Designing a minibinder against Schizaphis graminum translation initiation factor 2D

The binder covers a surface of eukaryotic translation initiation factor 2D where a lysine-rich loop lies near hydrophobic, aromatic and acidic side chains from short helices and neighbouring loops. The starting design is a largely helical minibinder of 94 residues. All structures and binding outcomes here are predictions from modelled complexes, not measurements.

Target sequence: MHRTEISVLNTDTKKNLKKKINNIEMTVNNRSGNKKVTLVNNLELYGVDVLKFSKECQHGVAASTTINDIPNAQNRQVQIQGSQVPFVYKLLTDQYKIPAKFIRGHETYIKKQKK

Starting binder: EEEEEEFDKEEYMRLLIHRLDNARNNYELLRIVLEGHKEVFVENFSLKDIEEFADEIRKVLEEKSSEEEARKALEILKEIFKEIYERIKKKNSQ

Structure prediction before any mutation:
């Protein structure tokens, strides 16, 4: 049960365990001051074109987006200005039809943030 | 017991077909999806499961893609599934 298993999938319990791909992860971080950004990881493992996804987010919430490269190759990350988890969650479940059980970060941040 | 989802193969295959359908026009993305799921197939699926899955994906790609797009996507599928098939075959025959 390692919280950092996302980075080292086969280290924790060995590579012989029943393998699963990583969940899509949504995280809201403070950038500087009170400005927030939303980070979305592992989209490409679920067949999501990050270029198109980034533009959909940009248009949907009227915010700038950036695509970040992550050293582990499977983790291009989409960065969205603002706290955008509700929008991203709906986009993934409604348009991309990804079941909620493969998406992390929705309930913890949204409910606590209230907004 | 993490109920681990006792690993429902049928649900998994349908989910993966949707992911590949999303990626069918982007061959680089298609490879990323298939490579990311390769170990899941080797660890959890039989050779018969792999054959059934390949048939289902083929039908989806042929139905909804242009002839050229379907052919290219199926070549990628074939390449990666051949590796999966061989790995499962060796694992099972030992």
């Amino acid at each position: 049960m390692h919280r950092t298993e996302i980075s080292v999938l086969n280290t924790d319990t060995k590579k012989n365990l029943k393998k699963k791909i990583n969940n899509i992860e949504m995280t809201v971080n403070n950038r500087s001051g009170n400005k927030k950004v939303t980070l979305v990881n592992n989209l490409e493992l679920y067949g999501v074109d990050v270029l198109k996804f980034s533009k959909e987010c940009q248009h949907g919430v009227a915010a700038s987006t950036t695509i970040n490269d992550i050293p582990n190759a499977q983790n291009r990350q989409v960065q969205i200005q603002g706290s955008q988890v509700p929008f991203v969650y709906k986009l993934l479940t409604d348009q991309y039809k990804i079941p909620a059980k493969f998406i992390r970060g929705h309930e913890t941040y949204i409910k606590k943030q209230k907004k | 017991e993490e109920e681990e989802e006792e690993f429902d193969k049928e649900e998994y295959m349908r989910l993966l077909i949707h992911r590949l359908d999303n990626a069918r026009n982007n061959y680089e993305l298609l490879r990323i999806v298939l490579e990311g799921h390769k170990e899941v197939f080797v660890e959890n699926f039989s050779l018969k499961d792999i054959e059934e899955f390949a048939d289902e994906i083929r039908k989806v790609l042929e139905e909804k893609s242009s002839e050229e797009e379907a052919r290219k996507a199926l070549e990628i599928l074939k390449e990666i599934f051949k590796e999966i098939y061989e790995r499962i075959k060796k694992k099972n025959s030992q």

Each candidate is made from, and compared with, the current lead, which at first is the starting design. Substitutions are always in the binder, and target residues are marked as such.

1. How does L15P compare with the current lead in predicted affinity? Result: It falls far short. L15, in the first helix, rests against target P99 and F102, and with proline no reliable complex emerges. Proline cannot donate a backbone hydrogen bond, so it probably distorts the helix as well as shrinking the hydrophobic contact.

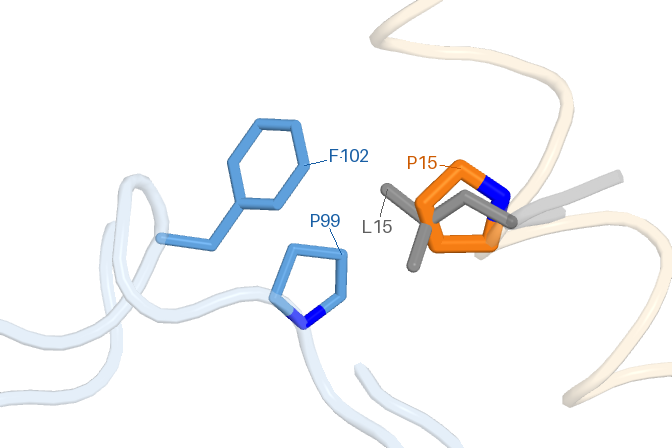
L15P beside target P99 and F102, with the old side chain gray, the new one orange and target residues blue. These views use one predicted model apiece and draw its polar contacts as dashes; the text goes by what most predictions agree on, which may be fewer bonds.

2. Is the candidate with R19K, L29K and I32V predicted to bind more tightly or more loosely? Result: Far more loosely. In the lead, R19 meets target Y46, while in the second helix L29 covers target E44, G47, V48 and D49, and I32 meets target E44. The candidate has no dependable placement. Burying a charge at 29 could be costly, but the three effects cannot be separated.

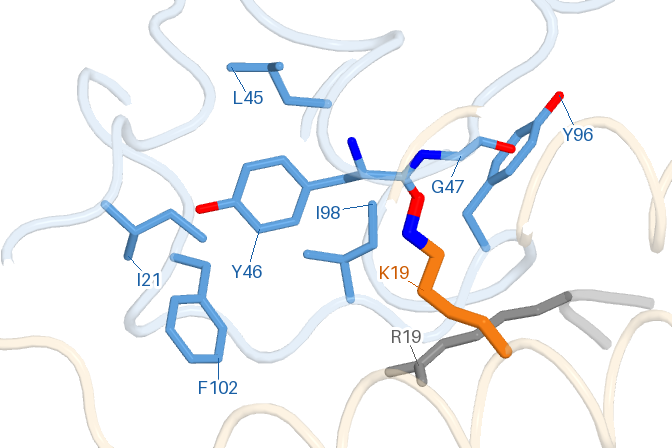
R19K among target residues including Y46, Y96 and I98.

3. Do L29M and E39T improve predicted binding? Result: No, it is much worse. The substitutions alter L29's broad contact and E39's contact with target K19, and the model cannot settle on a complex. A more flexible side chain at 29 or the lost negative charge near a lysine might be responsible.

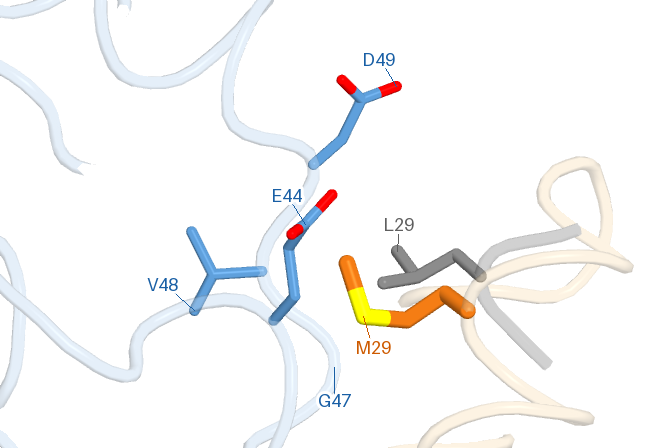
L29M overlaid on the earlier pose, with target E44, G47, V48 and D49.

4. Can E5D and A23M be made without losing predicted binding? Result: No, it drops steeply. Loop residue E5 forms a salt bridge with target K20, while A23 in the first helix has no lasting target contact. The candidate's position is uncertain. Aspartate has less reach and methionine needs more room, but neither explanation is tested alone.

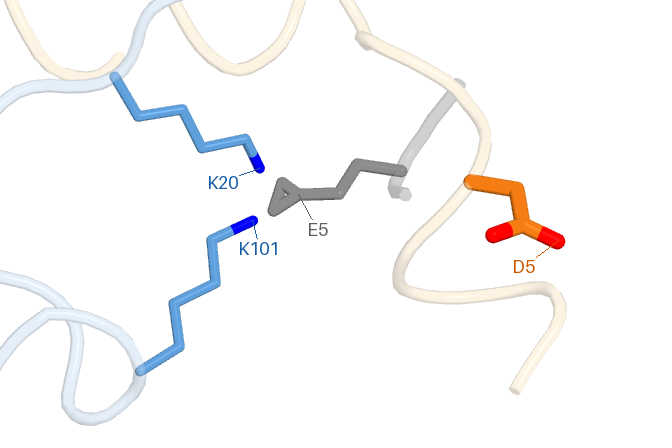
E5D overlaid on the earlier pose, with target K20 and K101.

5. With F7A, I32A and E43Q, is the binder expected to bind less or more avidly? Result: Far less avidly. In the lead, F7 grazes target K18, I32 meets target E44, and E43 lies against target K19. No convincing complex forms, perhaps because two large hydrophobic side chains and a charge disappear together.

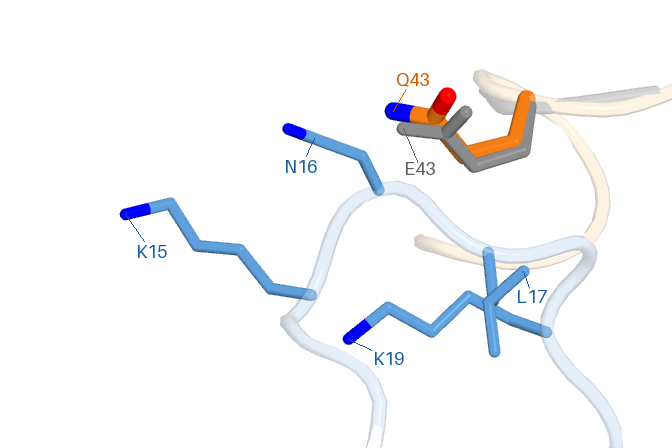
E43Q overlaid on the earlier pose, with target K15, N16, L17 and K19.

6. Up, down or flat: predicted binding after I32L and N44E? Result: Sharply down. Beforehand, I32 touches target E44 and binder N44 only brushes target K18 and K19. Afterwards the binder cannot be placed reliably. Glutamate would seem to suit those lysines, and leucine is as large as isoleucine, so the contacts offer no clear explanation.

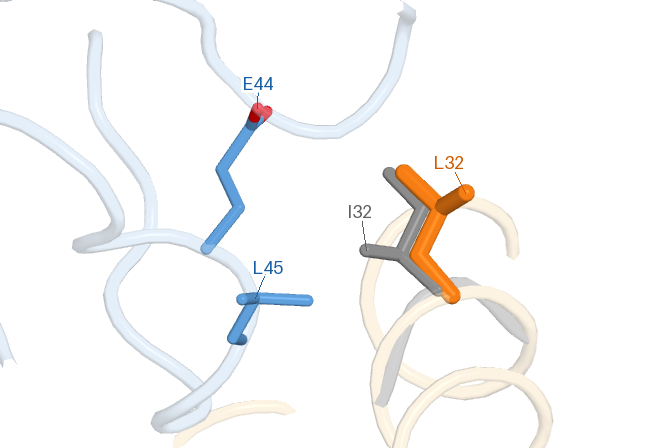
I32L overlaid on the earlier pose, with target E44 and L45.

7. How does E5Q compare with the current lead in predicted affinity? Result: It matches closely, and the lead stays. Neutral glutamine gives up the salt bridge to target K20 and finds no stable replacement. That ion pair therefore seems to contribute little, which makes its loss an unlikely sole cause of the drop in candidate 4.

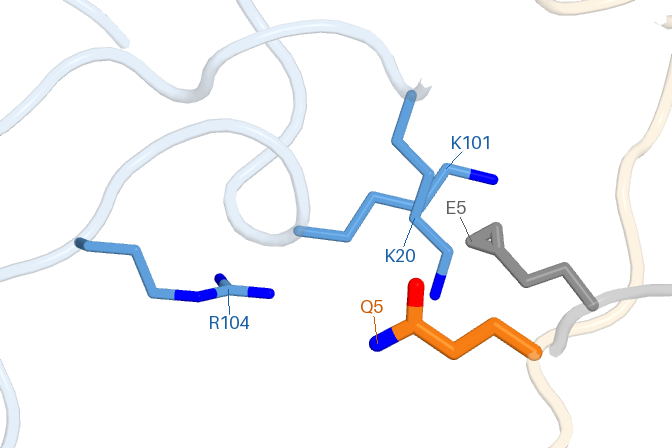
E5Q with target K20, K101 and R104.

8. Do L29I, I32L and E43I give a tighter or looser predicted binder? Result: Much looser. The lead's contacts from L29 and I32 around target E44, and from E43 to target K19, give way to an unresolved complex. Swapping leucine and isoleucine preserves size but moves the branch point, so shape may matter here, although E43I also removes a charge.

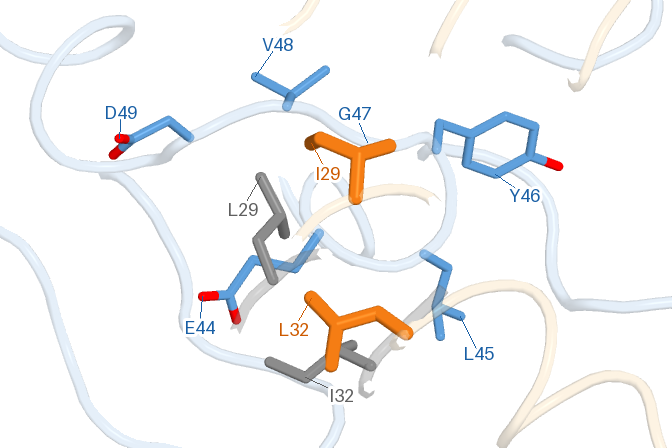
L29I and I32L overlaid on the earlier pose, with target residues E44 through D49.

9. Does L15I improve predicted binding? Result: No, it stays about the same, and the lead is unchanged. Isoleucine keeps the contact with target F102 but loses the one with target P99. Unlike proline, it apparently supplies enough hydrophobic surface while leaving the helix intact.

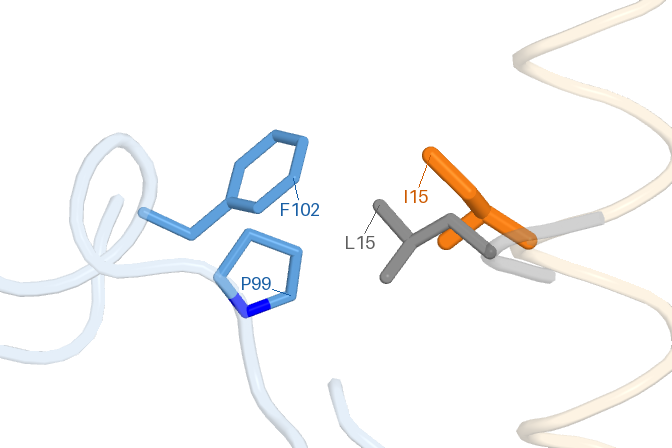
L15I with target P99 and F102.

10. Can N22R be made without losing predicted binding? Result: Yes, it improves greatly, and this candidate becomes the current lead. N22, in the first helix, only skims target G47. As the binder shifts, arginine hydrogen-bonds to the backbone of target Y46 and Y96 and lies against target G47, V48 and Y96. Its length and multiple hydrogen-bond donors probably let it reach carbonyls that asparagine cannot.

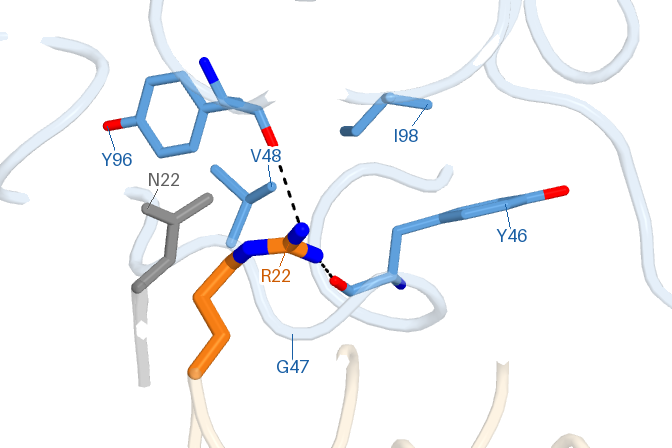
N22R with target Y46, G47, V48, Y96 and I98.

11. With E5T, F7I and G36Y, is the binder expected to bind less or more avidly? Result: Far less avidly. Position 5 is now out of contact with either residue, and position 7 keeps touching target L17. Where G36 grazes target I21 and L45, tyrosine hydrogen-bonds to target N22 and rests on target L45. Binder K9 also gains a backbone hydrogen bond with target T13. However, I32, H37 and V40 lose their contacts with target L45, I21 and K20, respectively. The bulky ring may pry the second helix away, though it is not tested alone.

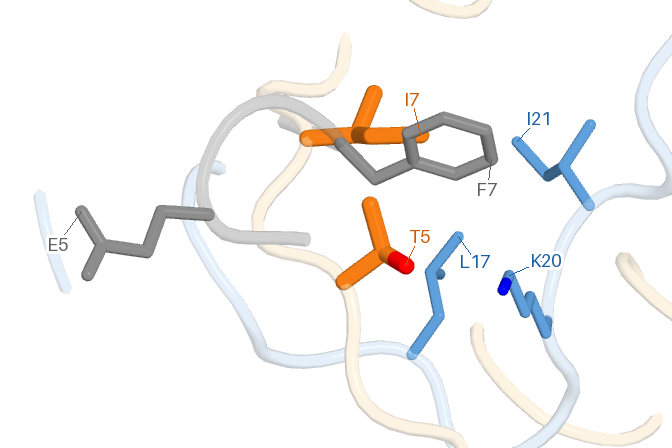
E5T and F7I, with the old binder overlaid on the new pose, beside target L17, K20 and I21.

12. Up, down or flat: predicted binding after R22N and E68K? Result: Down. Asparagine gives up both of arginine's backbone hydrogen bonds and again only skims target G47. The binder shifts, and I32 leaves target L45. Position 68, in the fourth helix, makes no lasting contact either way, so losing R22 is the likelier cause, consistent with candidate 10.

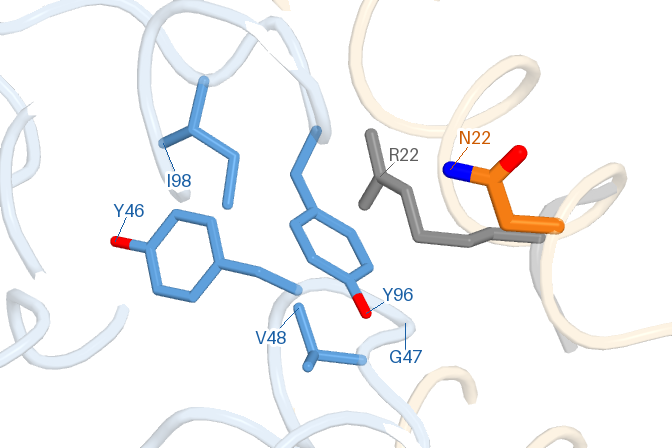
R22N with target Y46, G47, V48, Y96 and I98.

13. How does the candidate with E4T and L29M compare with the current lead in predicted affinity? Result: It falls far short. Loop residue E4 scarcely reaches target N16, whereas L29 still covers target E44, G47, V48 and D49. No trustworthy complex results. L29M is shared with candidate 3, making it the stronger suspect without proving it.

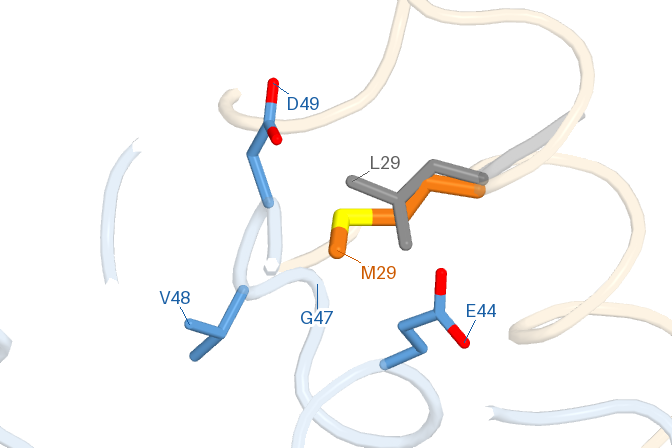
L29M overlaid on the earlier pose, with target E44, G47, V48 and D49.

14. Do V33A and S93A give a tighter or looser predicted binder? Result: Tighter, and both pass into the new lead. V33, in the second helix, brushes target E44, L45 and G47, while alanine settles against target L45. Position 93, near the binder's end, stays out of contact. In the shifted complex, E11 gains packing against target K101 and F102, and Y12 against target F102, although R22 loses its backbone hydrogen bonds and its touch on target G47. A smaller residue at 33 may allow closer seating, but S93A could also contribute.

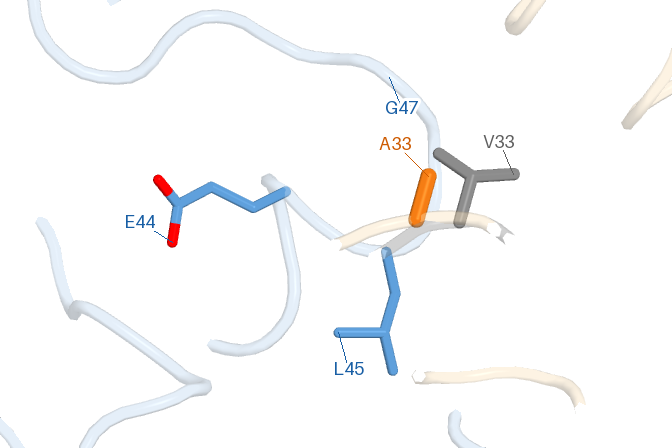
V33A with target E44, L45 and G47.

15. Do L15A and H18Y improve predicted binding? Result: No, it is much worse. L15 now nestles among target Y46, I98, P99 and F102, and H18, also in the first helix, meets target K97. The candidate has no secure placement. Alanine probably leaves the hydrophobic patch underfilled, though the larger ring at 18 may also interfere.

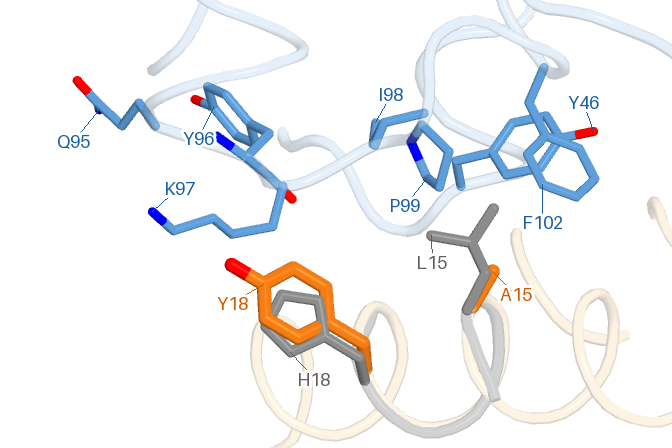
L15A and H18Y overlaid on the earlier pose, with target residues including Y46, K97, I98 and F102.

16. Can Y12M, R19A and E28R be made without losing predicted binding? Result: Yes, it improves, and all three enter the lead. M12 keeps tyrosine's contact with target F102 but not with target I21. A19 still touches target Y46 but gives up arginine's other packing and its hydrogen bonds to the backbone of target Y46, G47 and Y96. As the binder shifts, R22 regains its bonds to target Y46 and Y96, suggesting that the two arginines were competing. Position 28 in the second helix, previously out of contact, now forms a salt bridge with target E44 and a hydrogen bond to the backbone of target Q74, despite the like charge of nearby target R76. L15, L16 and A33 lose contacts with target P99, Y46 and L45, respectively. No single substitution can take the credit.

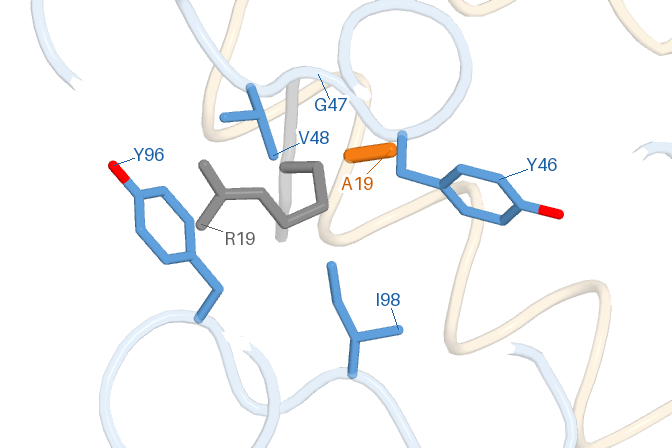
R19A with target Y46, G47, V48, Y96 and I98.

17. With E3D, is the binder expected to bind less or more avidly? Result: About equally avidly, so the lead stays. Shortening this loop residue removes a close approach to the like-charged target E107, but binder N44 loses its hydrogen bond to the backbone of target K18. The effects may cancel, or both may be minor.

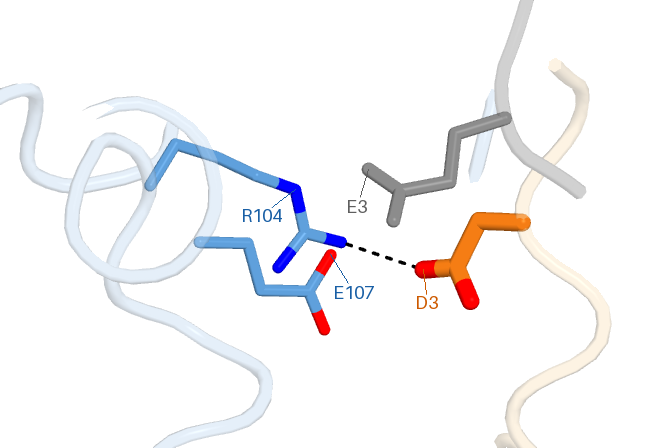
E3D with target R104 and E107.

The best design overall is candidate 16, which carries Y12M, R19A, N22R, E28R, V33A and S93A. Its interface is modelled with confidence, and it is predicted to bind far better than the starting design.

Final binder: EEEEEEFDKEEMMRLLIHALDRARNNYRLLRIALEGHKEVFVENFSLKDIEEFADEIRKVLEEKSSEEEARKALEILKEIFKEIYERIKKKNAQ

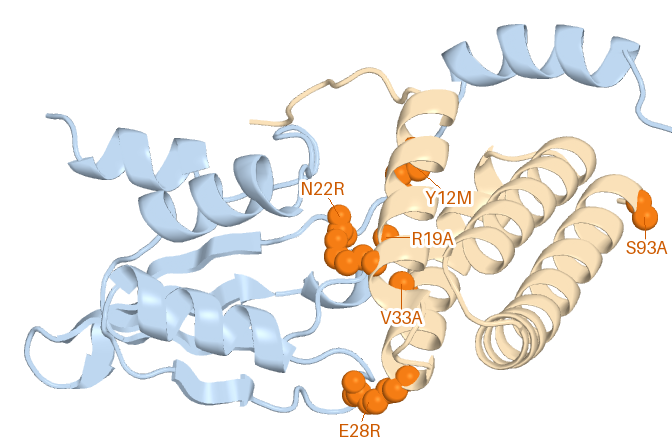
The final complex, with the target pale blue, the binder pale orange and side chains that differ from the start as orange spheres.

On the first helix, the predictions favor arginine at 22, donating hydrogen bonds to the backbone of target Y46 and Y96; this is the one gain traced to a single substitution. They also favor a substantial hydrophobic residue at 15, on the patch formed by target Y46, I98 and F102. Leucine serves, and isoleucine does equally well in the starting design. Beside it, M12 meets target F102 and E11 pairs with target K101.

On the second helix, the predictions favor keeping L29 and I32 against the target stretch from E44 to D49. Every candidate that alters either fares far worse, though always alongside other substitutions. H37, V40, E43 and N44 extend the interface across target L45, Y46 and the lysine-rich loop. Alanines at 19 and 33, and an arginine at 28 facing target E44, are favored as parts of combinations.

The predictions argue against proline at 15 and, less certainly, against alanine there or a bulky ring at 36. Adjusting the acidic loop residues at 3 and 5 on their own brings no predicted gain.